A nanobody against microsporidian ribosomal protein uL6

The surface this nanobody covers is made of strands and their adjoining loops, rich in lysine and arginine, with a short acidic stretch and an exposed phenylalanine. It belongs to the large ribosomal subunit protein uL6 alpha-beta domain-containing protein from Microsporidia. All structures and binding effects here are model predictions, and none is an experimental finding.

Target sequence: MRLLLKEETVPIPENCQVSIQNKIIKIKSPKYSRRLDLKHLNLTIEKREEHVAIKLWNGVRKERAKVTTCASIIRNALNGCDKGFVYTLKAASVHFPIGVEIEDEGKTVVIKNFLGEQNIRKYRMTGQCFAKLGEEKNTIVLQGSSIEDVSQSAASLITNCRVKRFDTRKFLDGIYITKKGFASDDY

Starting nanobody: QVQLVESGGGLVQPGGSLRLSCAASGSTFSPYFMGWYRQAPGKQRELVAHIFKGGGAKYADSVKGRFTISRDNAKNTVYLQMNSLKPEDTAVYYCNELWRDPDDDDYDDEDDVDSWGQGTQVTVSS

The predicted pose of the binder on its target:
Amino acid sequence: MRLLLKEETVPIPENCQVSIQNKIIKIKSPKYSRRLDLKHLNLTIEKREEHVAIKLWNGVRKERAKVTTCASIIRNALNGCDKGFVYTLKAASVHFPIGVEIEDEGKTVVIKNFLGEQNIRKYRMTGQCFAKLGEEKNTIVLQGSSIEDVSQSAASLITNCRVKRFDTRKFLDGIYITKKGFASDDY
Amino acid sequence: QVQLVESGGGLVQPGGSLRLSCAASGSTFSPYFMGWYRQAPGKQRELVAHIFKGGGAKYADSVKGRFTISRDNAKNTVYLQMNSLKPEDTAVYYCNELWRDPDDDDYDDEDDVDSWGQGTQVTVSS
């Protein structure tokens, strides 16, 4: 069954500036930004004063469901720019004093003395993910406007600093997620 | 919509210096990255320098040591100081926002740069 119009609106947070041109949506806030390329969607996307509107004319059920999905993508990007997605990680070590540094303004995490290695390990953050040192020792805070980028960057760090060996002792060395949340939340 | 206006180009002798400016309007917030590109006649446009929001900078090998990129976030302005200019530096110079670090593996000029301004001509000739 076709409907003449399916419409959803997504409110724009006060701290976010939105620009839409040719289905490319750009969102900026004081700390974060996000660019969405939605050109592949056969939907109308408009900026209004306080909302983003997503519209579909003469759509069948499958096509109308894409309006809801698109609205969710845009809402998630606005929330990411407004609040910031955060993963807090801990670099744990048993015998070797591990060193953690941040380079390239958060795009590169540097791991020193992992399991006593003399080689310095450097890992790039994916896309809209930036790292900083946490308040506690050996704590890495990953943040950004894209949860996909933050989670992928965290997974890369964890996977690349994994310990696999047979030993009569427990090895707990590695990088572990200790908290997930939003940067604007003090919780 | 952000509007970017390049200025400061001109004619200069080899070994000379120029300072390019790029002023942004229509934006309340500073972008993560800003960059300077150039396009010489008959050549493809190339990134010559980019700068992080906090001021960290990276350069193409061809300009390293001679060019310095800087930014003033309060004025939404980015600069390119060009020293020891050579005839091969002759090009139209463009600035732009970047939505991704150009050093990222999935960086793409078409996806990460929206549109180009008129640019500013730099000509280095004896």

Residues are numbered sequentially along each chain, not by an antibody scheme. Edits always refer to the binder, and each design is made from and compared with the current lead, initially the starting nanobody.

1. The first design is F33Y+D114L. F33 in CDR1 rests against target F130, while D114 in CDR3 forms salt bridges with target K26 and R35. Introduced into the binder, these edits give a predicted affinity that is severely compromised. No reliable binding arrangement emerges. Leucine cannot pair with positive charges, a plausible cause, though the tyrosine may contribute.

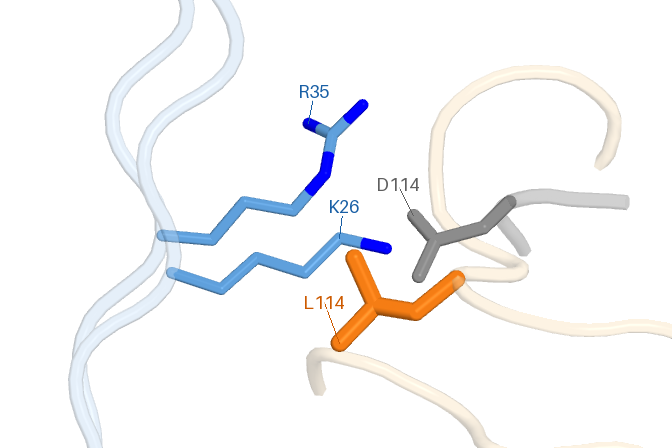
D114L overlaid near target K26 and R35, with the old side chain gray, the new one orange and target residues blue. Throughout, dashed lines are the polar contacts of just the one model drawn; the text follows the consensus of the predictions, so the two can differ.

2. In S27Y+G54N, CDR1's S27 only grazes target Q17 and K28, and CDR2's G54 hydrogen-bonds through its backbone to target E105. Probably, the pair leaves the binder holding the target much less tightly. Its placement becomes uncertain. Glycine allows turns that other residues resist, so asparagine may distort the loop, or tyrosine may be too bulky.

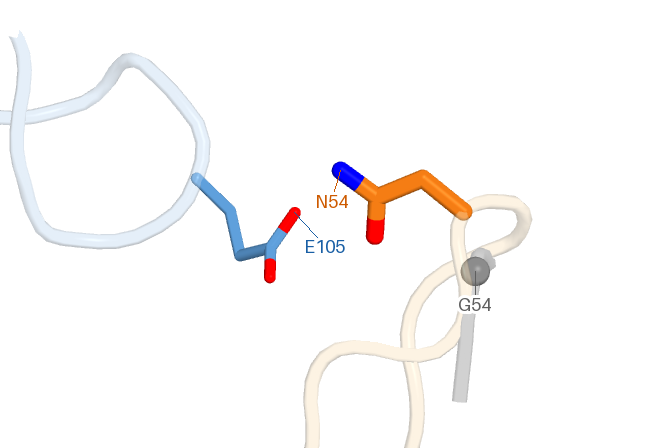
G54N beside target E105.

3. F33L+F52K replaces two aromatics: F33, against target F130, and CDR2's F52, against target D104 and E105. With these edits, the binder is expected to bind less tightly. L33 makes no lasting contact. K52 pairs with target D104, but binder K58 loses that same salt bridge, and K52 sits near target R124. Aromatic packing seems to be traded for no net gain in charge pairing.

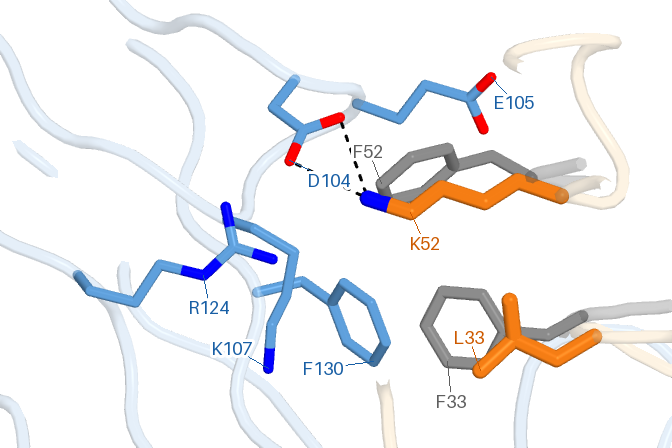
F52K and F33L with target D104, E105, K107, R124 and F130.

4. G26L+Y32I alters CDR1. G26 has no regular partner, whereas binder Y32 touches target Y32, S33, Q128 and F130 and hydrogen-bonds to the backbone of S33. As for this pair, the binder ends up binding far worse in the model. It finds no dependable position. Isoleucine lacks both ring and hydroxyl, which may explain this, although losing glycine could also reshape the loop.

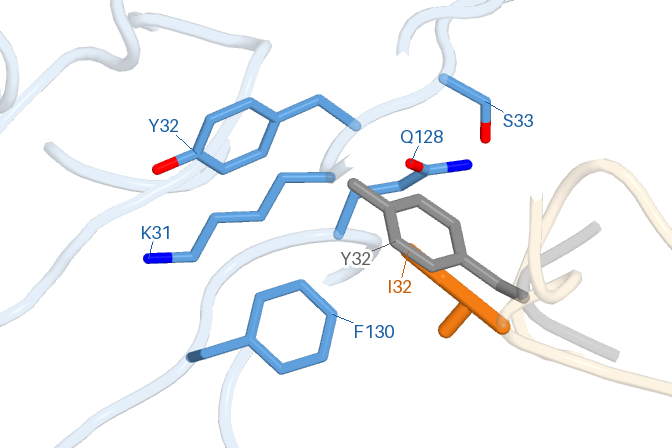
Y32I among target K31, Y32, S33, Q128 and F130.

5. In F29I+E110F, CDR1's F29 lies against target Q17, K28, S29 and P30, and CDR3's E110 brushes target R35. If the binder is given these edits, it will likely bind the target better, and this design becomes the current lead. Neither new residue keeps a contact. Instead, binder T28 gains a backbone hydrogen bond to target K28, and binder P31 settles against target K31 and Y32, while binder Y32 and F33 leave target F130. CDR1 appears to reseat, but neither edit can be credited alone.

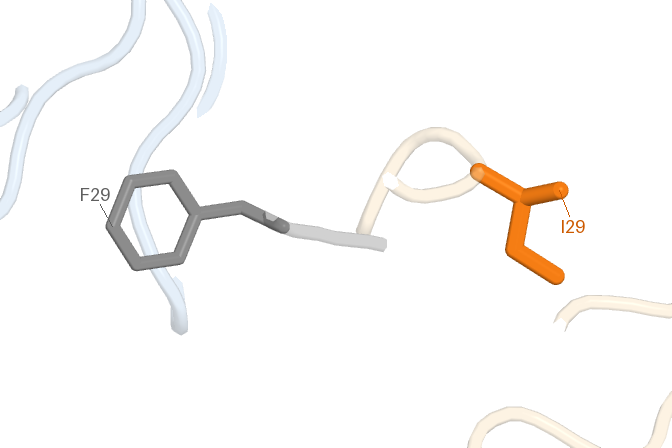
F29I, with the old binder overlaid on the new pose and no target residue close enough to draw.

6. K53P+D103M changes CDR2's K53, which touches target F130 and hydrogen-bonds to the backbone of target K31, and CDR3's D103, which forms a salt bridge with target R124. Introduced together, they give a predicted affinity that is improved, and the current lead now carries both. P53 lies against F130 and M103 along R124. Binder Y32 and F33 return to F130, and G54 regains its bond to target E105. Proline may steady CDR2, and methionine may suit arginine's hydrocarbon stem, though their shares are unknown.

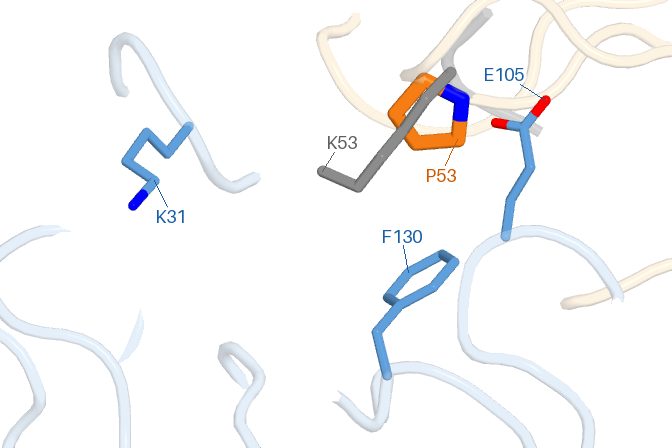
K53P with target K31, E105 and F130.

7. W99L+M103D edits CDR3, where W99 spreads over target K26, K28, S33, R34 and R35, and M103 touches target R124. Probably, the two leave the binder gripping much less tightly. No convincing complex forms. Earlier leads bind in the model with aspartate at 103, so suspicion falls mainly on leucine, which covers less surface than tryptophan.

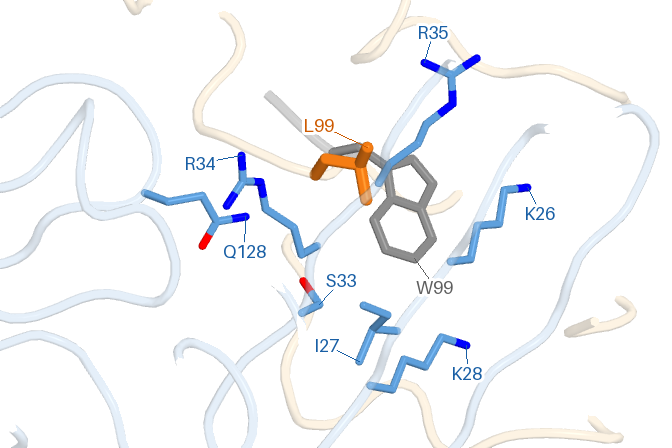
W99L overlaid on target K26, I27, K28, S33, R34, R35 and Q128.

8. G54A+W99N changes the glycine bonded to target E105 and the tryptophan spanning the target's K26 and R35 strands. With these edits, the binder is expected to bind far less tightly. A54 scarcely reaches E105, N99 touches only R35, and binder D104 loses target T126 and G127. A small polar amide apparently cannot replace the broad ring, though alanine may share the blame.

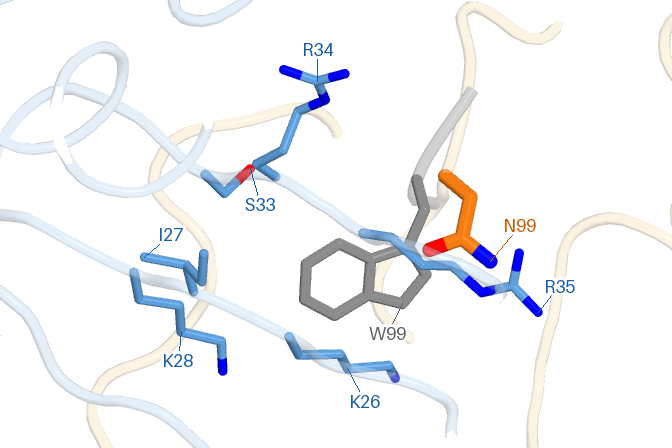
W99N with target K26, I27, K28, S33, R34 and R35.

9. W99F+D105E pairs that same tryptophan with CDR3's D105, which has no consistent target partner. As for these edits, the binder ends up with much worse predicted binding. F99 keeps most of the packing and adds a backbone hydrogen bond to target Q128, but loses target K28. E105 of the binder stays unengaged, and binder F33 loses target K107. The larger ring may be needed, yet these contacts hardly explain so large a drop.

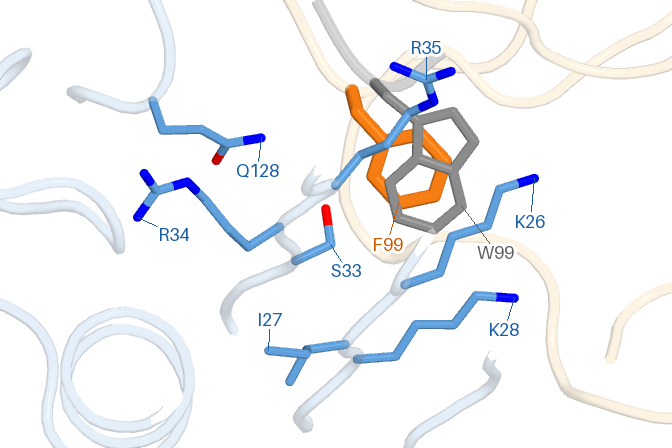
W99F with target K26, I27, K28, S33, R34, R35 and Q128.

10. In G56W+D112Y, CDR2's G56 makes a backbone hydrogen bond to target E105, and CDR3's D112 holds target R35 by packing, a backbone hydrogen bond and a salt bridge. Given these edits, the binder will likely bind far worse. Its position is unresolved. Crowding at the turn and loss of the charge pair are both plausible causes.

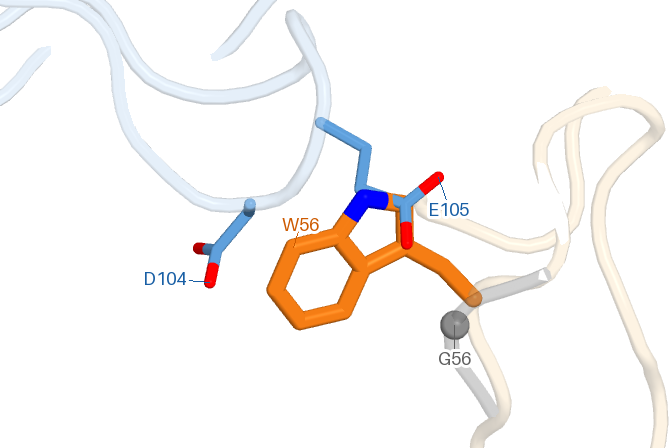
G56W overlaid near target D104 and E105.

11. G54N+D112Y alters another glycine bonded to target E105, along with the aspartate on target R35. Introduced into the binder, they give a predicted affinity that is badly compromised. The model cannot place it with confidence. Both edits have appeared in other weakened designs, so either may be responsible.

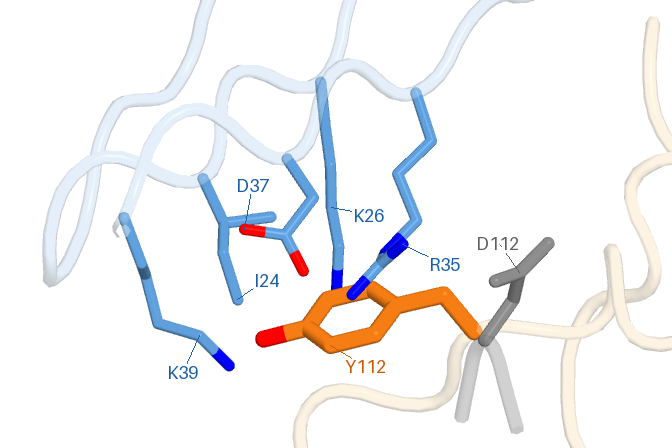
D112Y overlaid near target I24, K26, R35, D37 and K39.

12. M103S+D112E changes the residues lying against target R124 and R35, respectively. Probably, this leaves the binder attached much less tightly. No clear complex results. Glutamate preserves the charge, so either its extra length matters or serine offers R124 too little surface.

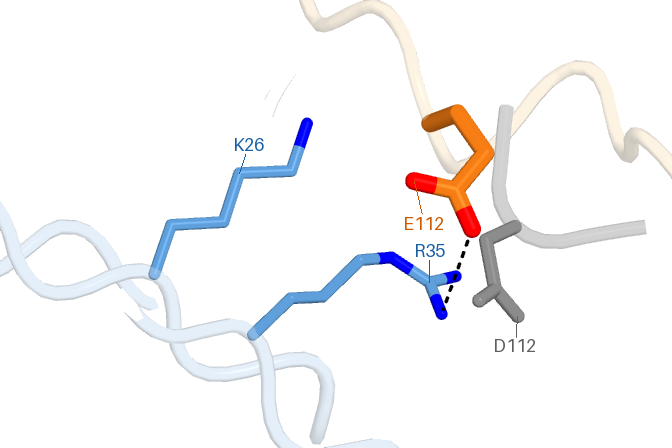
D112E near target K26 and R35.

13. M103D+D114A replaces the methionine on target R124 and the aspartate that touches target I24 and bridges K26 and R35. With this pair, the binder is expected to bind far less tightly. Its placement is unreliable. Alanine forfeits the salt bridges, probably the larger cost, though losing methionine may add to it.

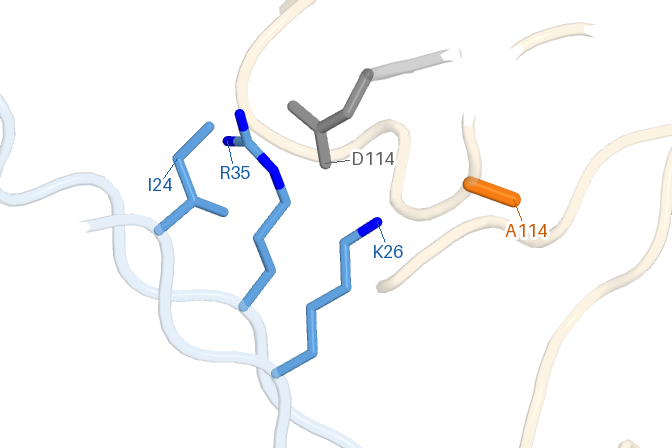
D114A overlaid near target I24, K26 and R35.

14. F52R+G55S edits CDR2, where F52 rests on target E105 and G55 lightly touches it. As for these edits, the binder ends up binding much worse in the prediction. No settled arrangement appears. Like lysine earlier, arginine may be a poor fit because this acidic stretch borders positive target residues; serine may also strain the turn.

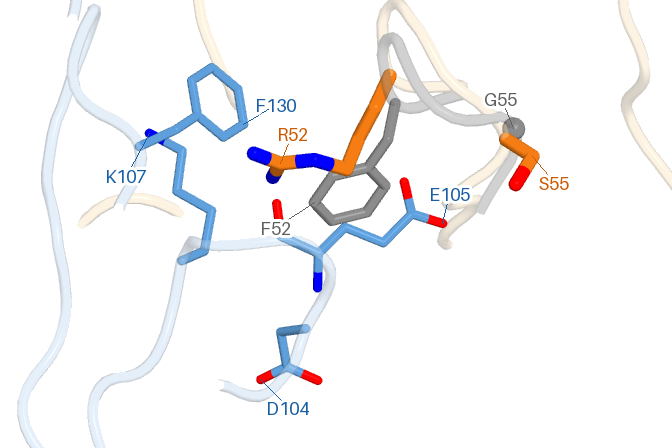
F52R and G55S overlaid near target D104, E105, K107 and F130.

15. In I29E+D114K, I29 has no lasting contact, and D114 pairs with target K26 and R35. If the binder is given these edits, it will likely bind far worse. It adopts no trustworthy position. Lysine at 114 would face two positive side chains, suggesting repulsion, while the glutamate's effect is unknown.

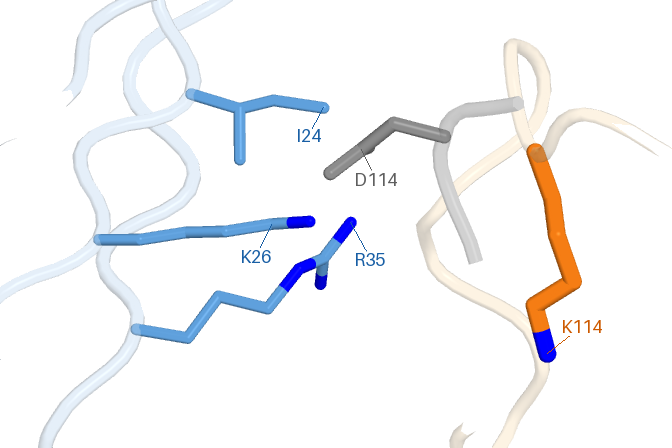
D114K near target I24, K26 and R35.

16. S30D+D104P changes CDR1's S30, which skims target K28 and S33, and the binder's D104 in CDR3, which pairs with target R124, touches T126 and hydrogen-bonds to the backbone of G127. Introduced together, they give a predicted affinity that is greatly compromised. The complex is poorly defined. Proline removes the carboxylate and constrains the backbone, a likely but unisolated cause.

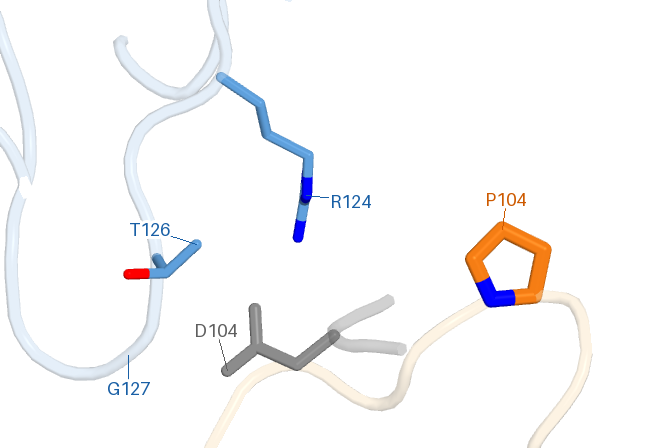
D104P overlaid near target R124, T126 and G127.

17. F33S+D114S replaces the ring against target K107 and F130 and the aspartate bridging target K26 and R35. Probably, these edits leave the binder holding on far less tightly. No firm placement is found. Serine supplies neither an aromatic face nor a charge, so both sites may suffer.

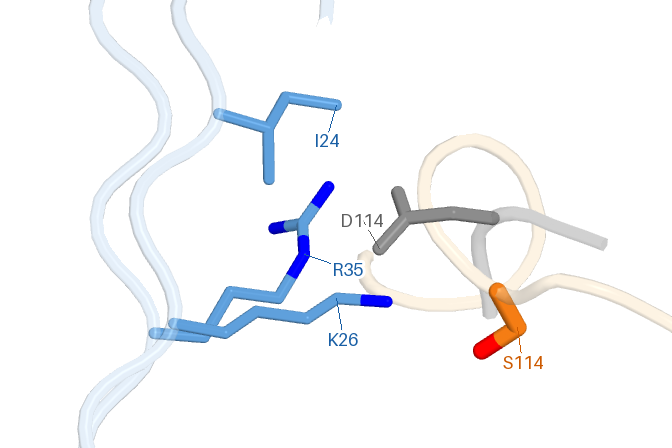
D114S overlaid near target I24, K26 and R35.

18. D112W+D114I exchanges both aspartates paired with target R35, the second also paired with K26. With these edits, the binder is expected to bind much less tightly. Its position again cannot be fixed. Hydrophobic side chains presumably leave this positive patch without countercharges.

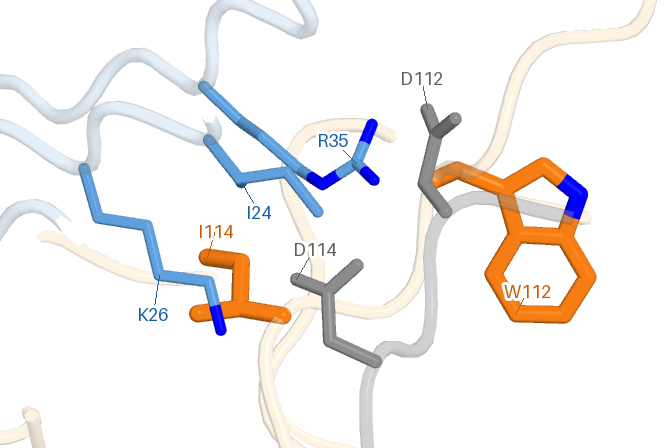
D114I and D112W overlaid near target I24, K26 and R35.

The best design overall is design 6, carrying F29I+K53P+D103M+E110F. It is predicted to bind far better than the starting nanobody, with a confidently modelled interface.

Final nanobody: QVQLVESGGGLVQPGGSLRLSCAASGSTISPYFMGWYRQAPGKQRELVAHIFPGGGAKYADSVKGRFTISRDNAKNTVYLQMNSLKPEDTAVYYCNELWRDPMDDDYDDFDDVDSWGQGTQVTVSS

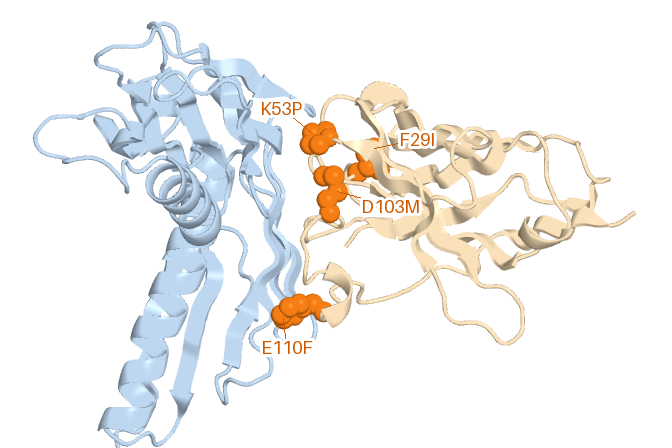
The final complex, with the target pale blue, the binder pale orange and side chains that differ from the start as orange spheres.

The predictions favor a binder that answers this positive surface with well-placed acids: D112 and D114 at target R35 and K26, E97 at target K28, and D101 and D104 at target R124. They favor tryptophan at binder position 99 across the strands, and binder Y32, F33 and P53 around target F130. At target E105, they favor binder F52 and a glycine turn whose backbone makes the hydrogen bonds. Isoleucine at binder position 29, methionine at 103 and phenylalanine at 110 accompany the predicted gains.

Since every design pairs two edits, each single-position preference remains an inference. The predictions argue against replacing binder D104, D112 or D114, shrinking W99, stripping the rings from 32 and 33, putting a positive charge at 52, or adding side chains to the glycines from 54 to 56.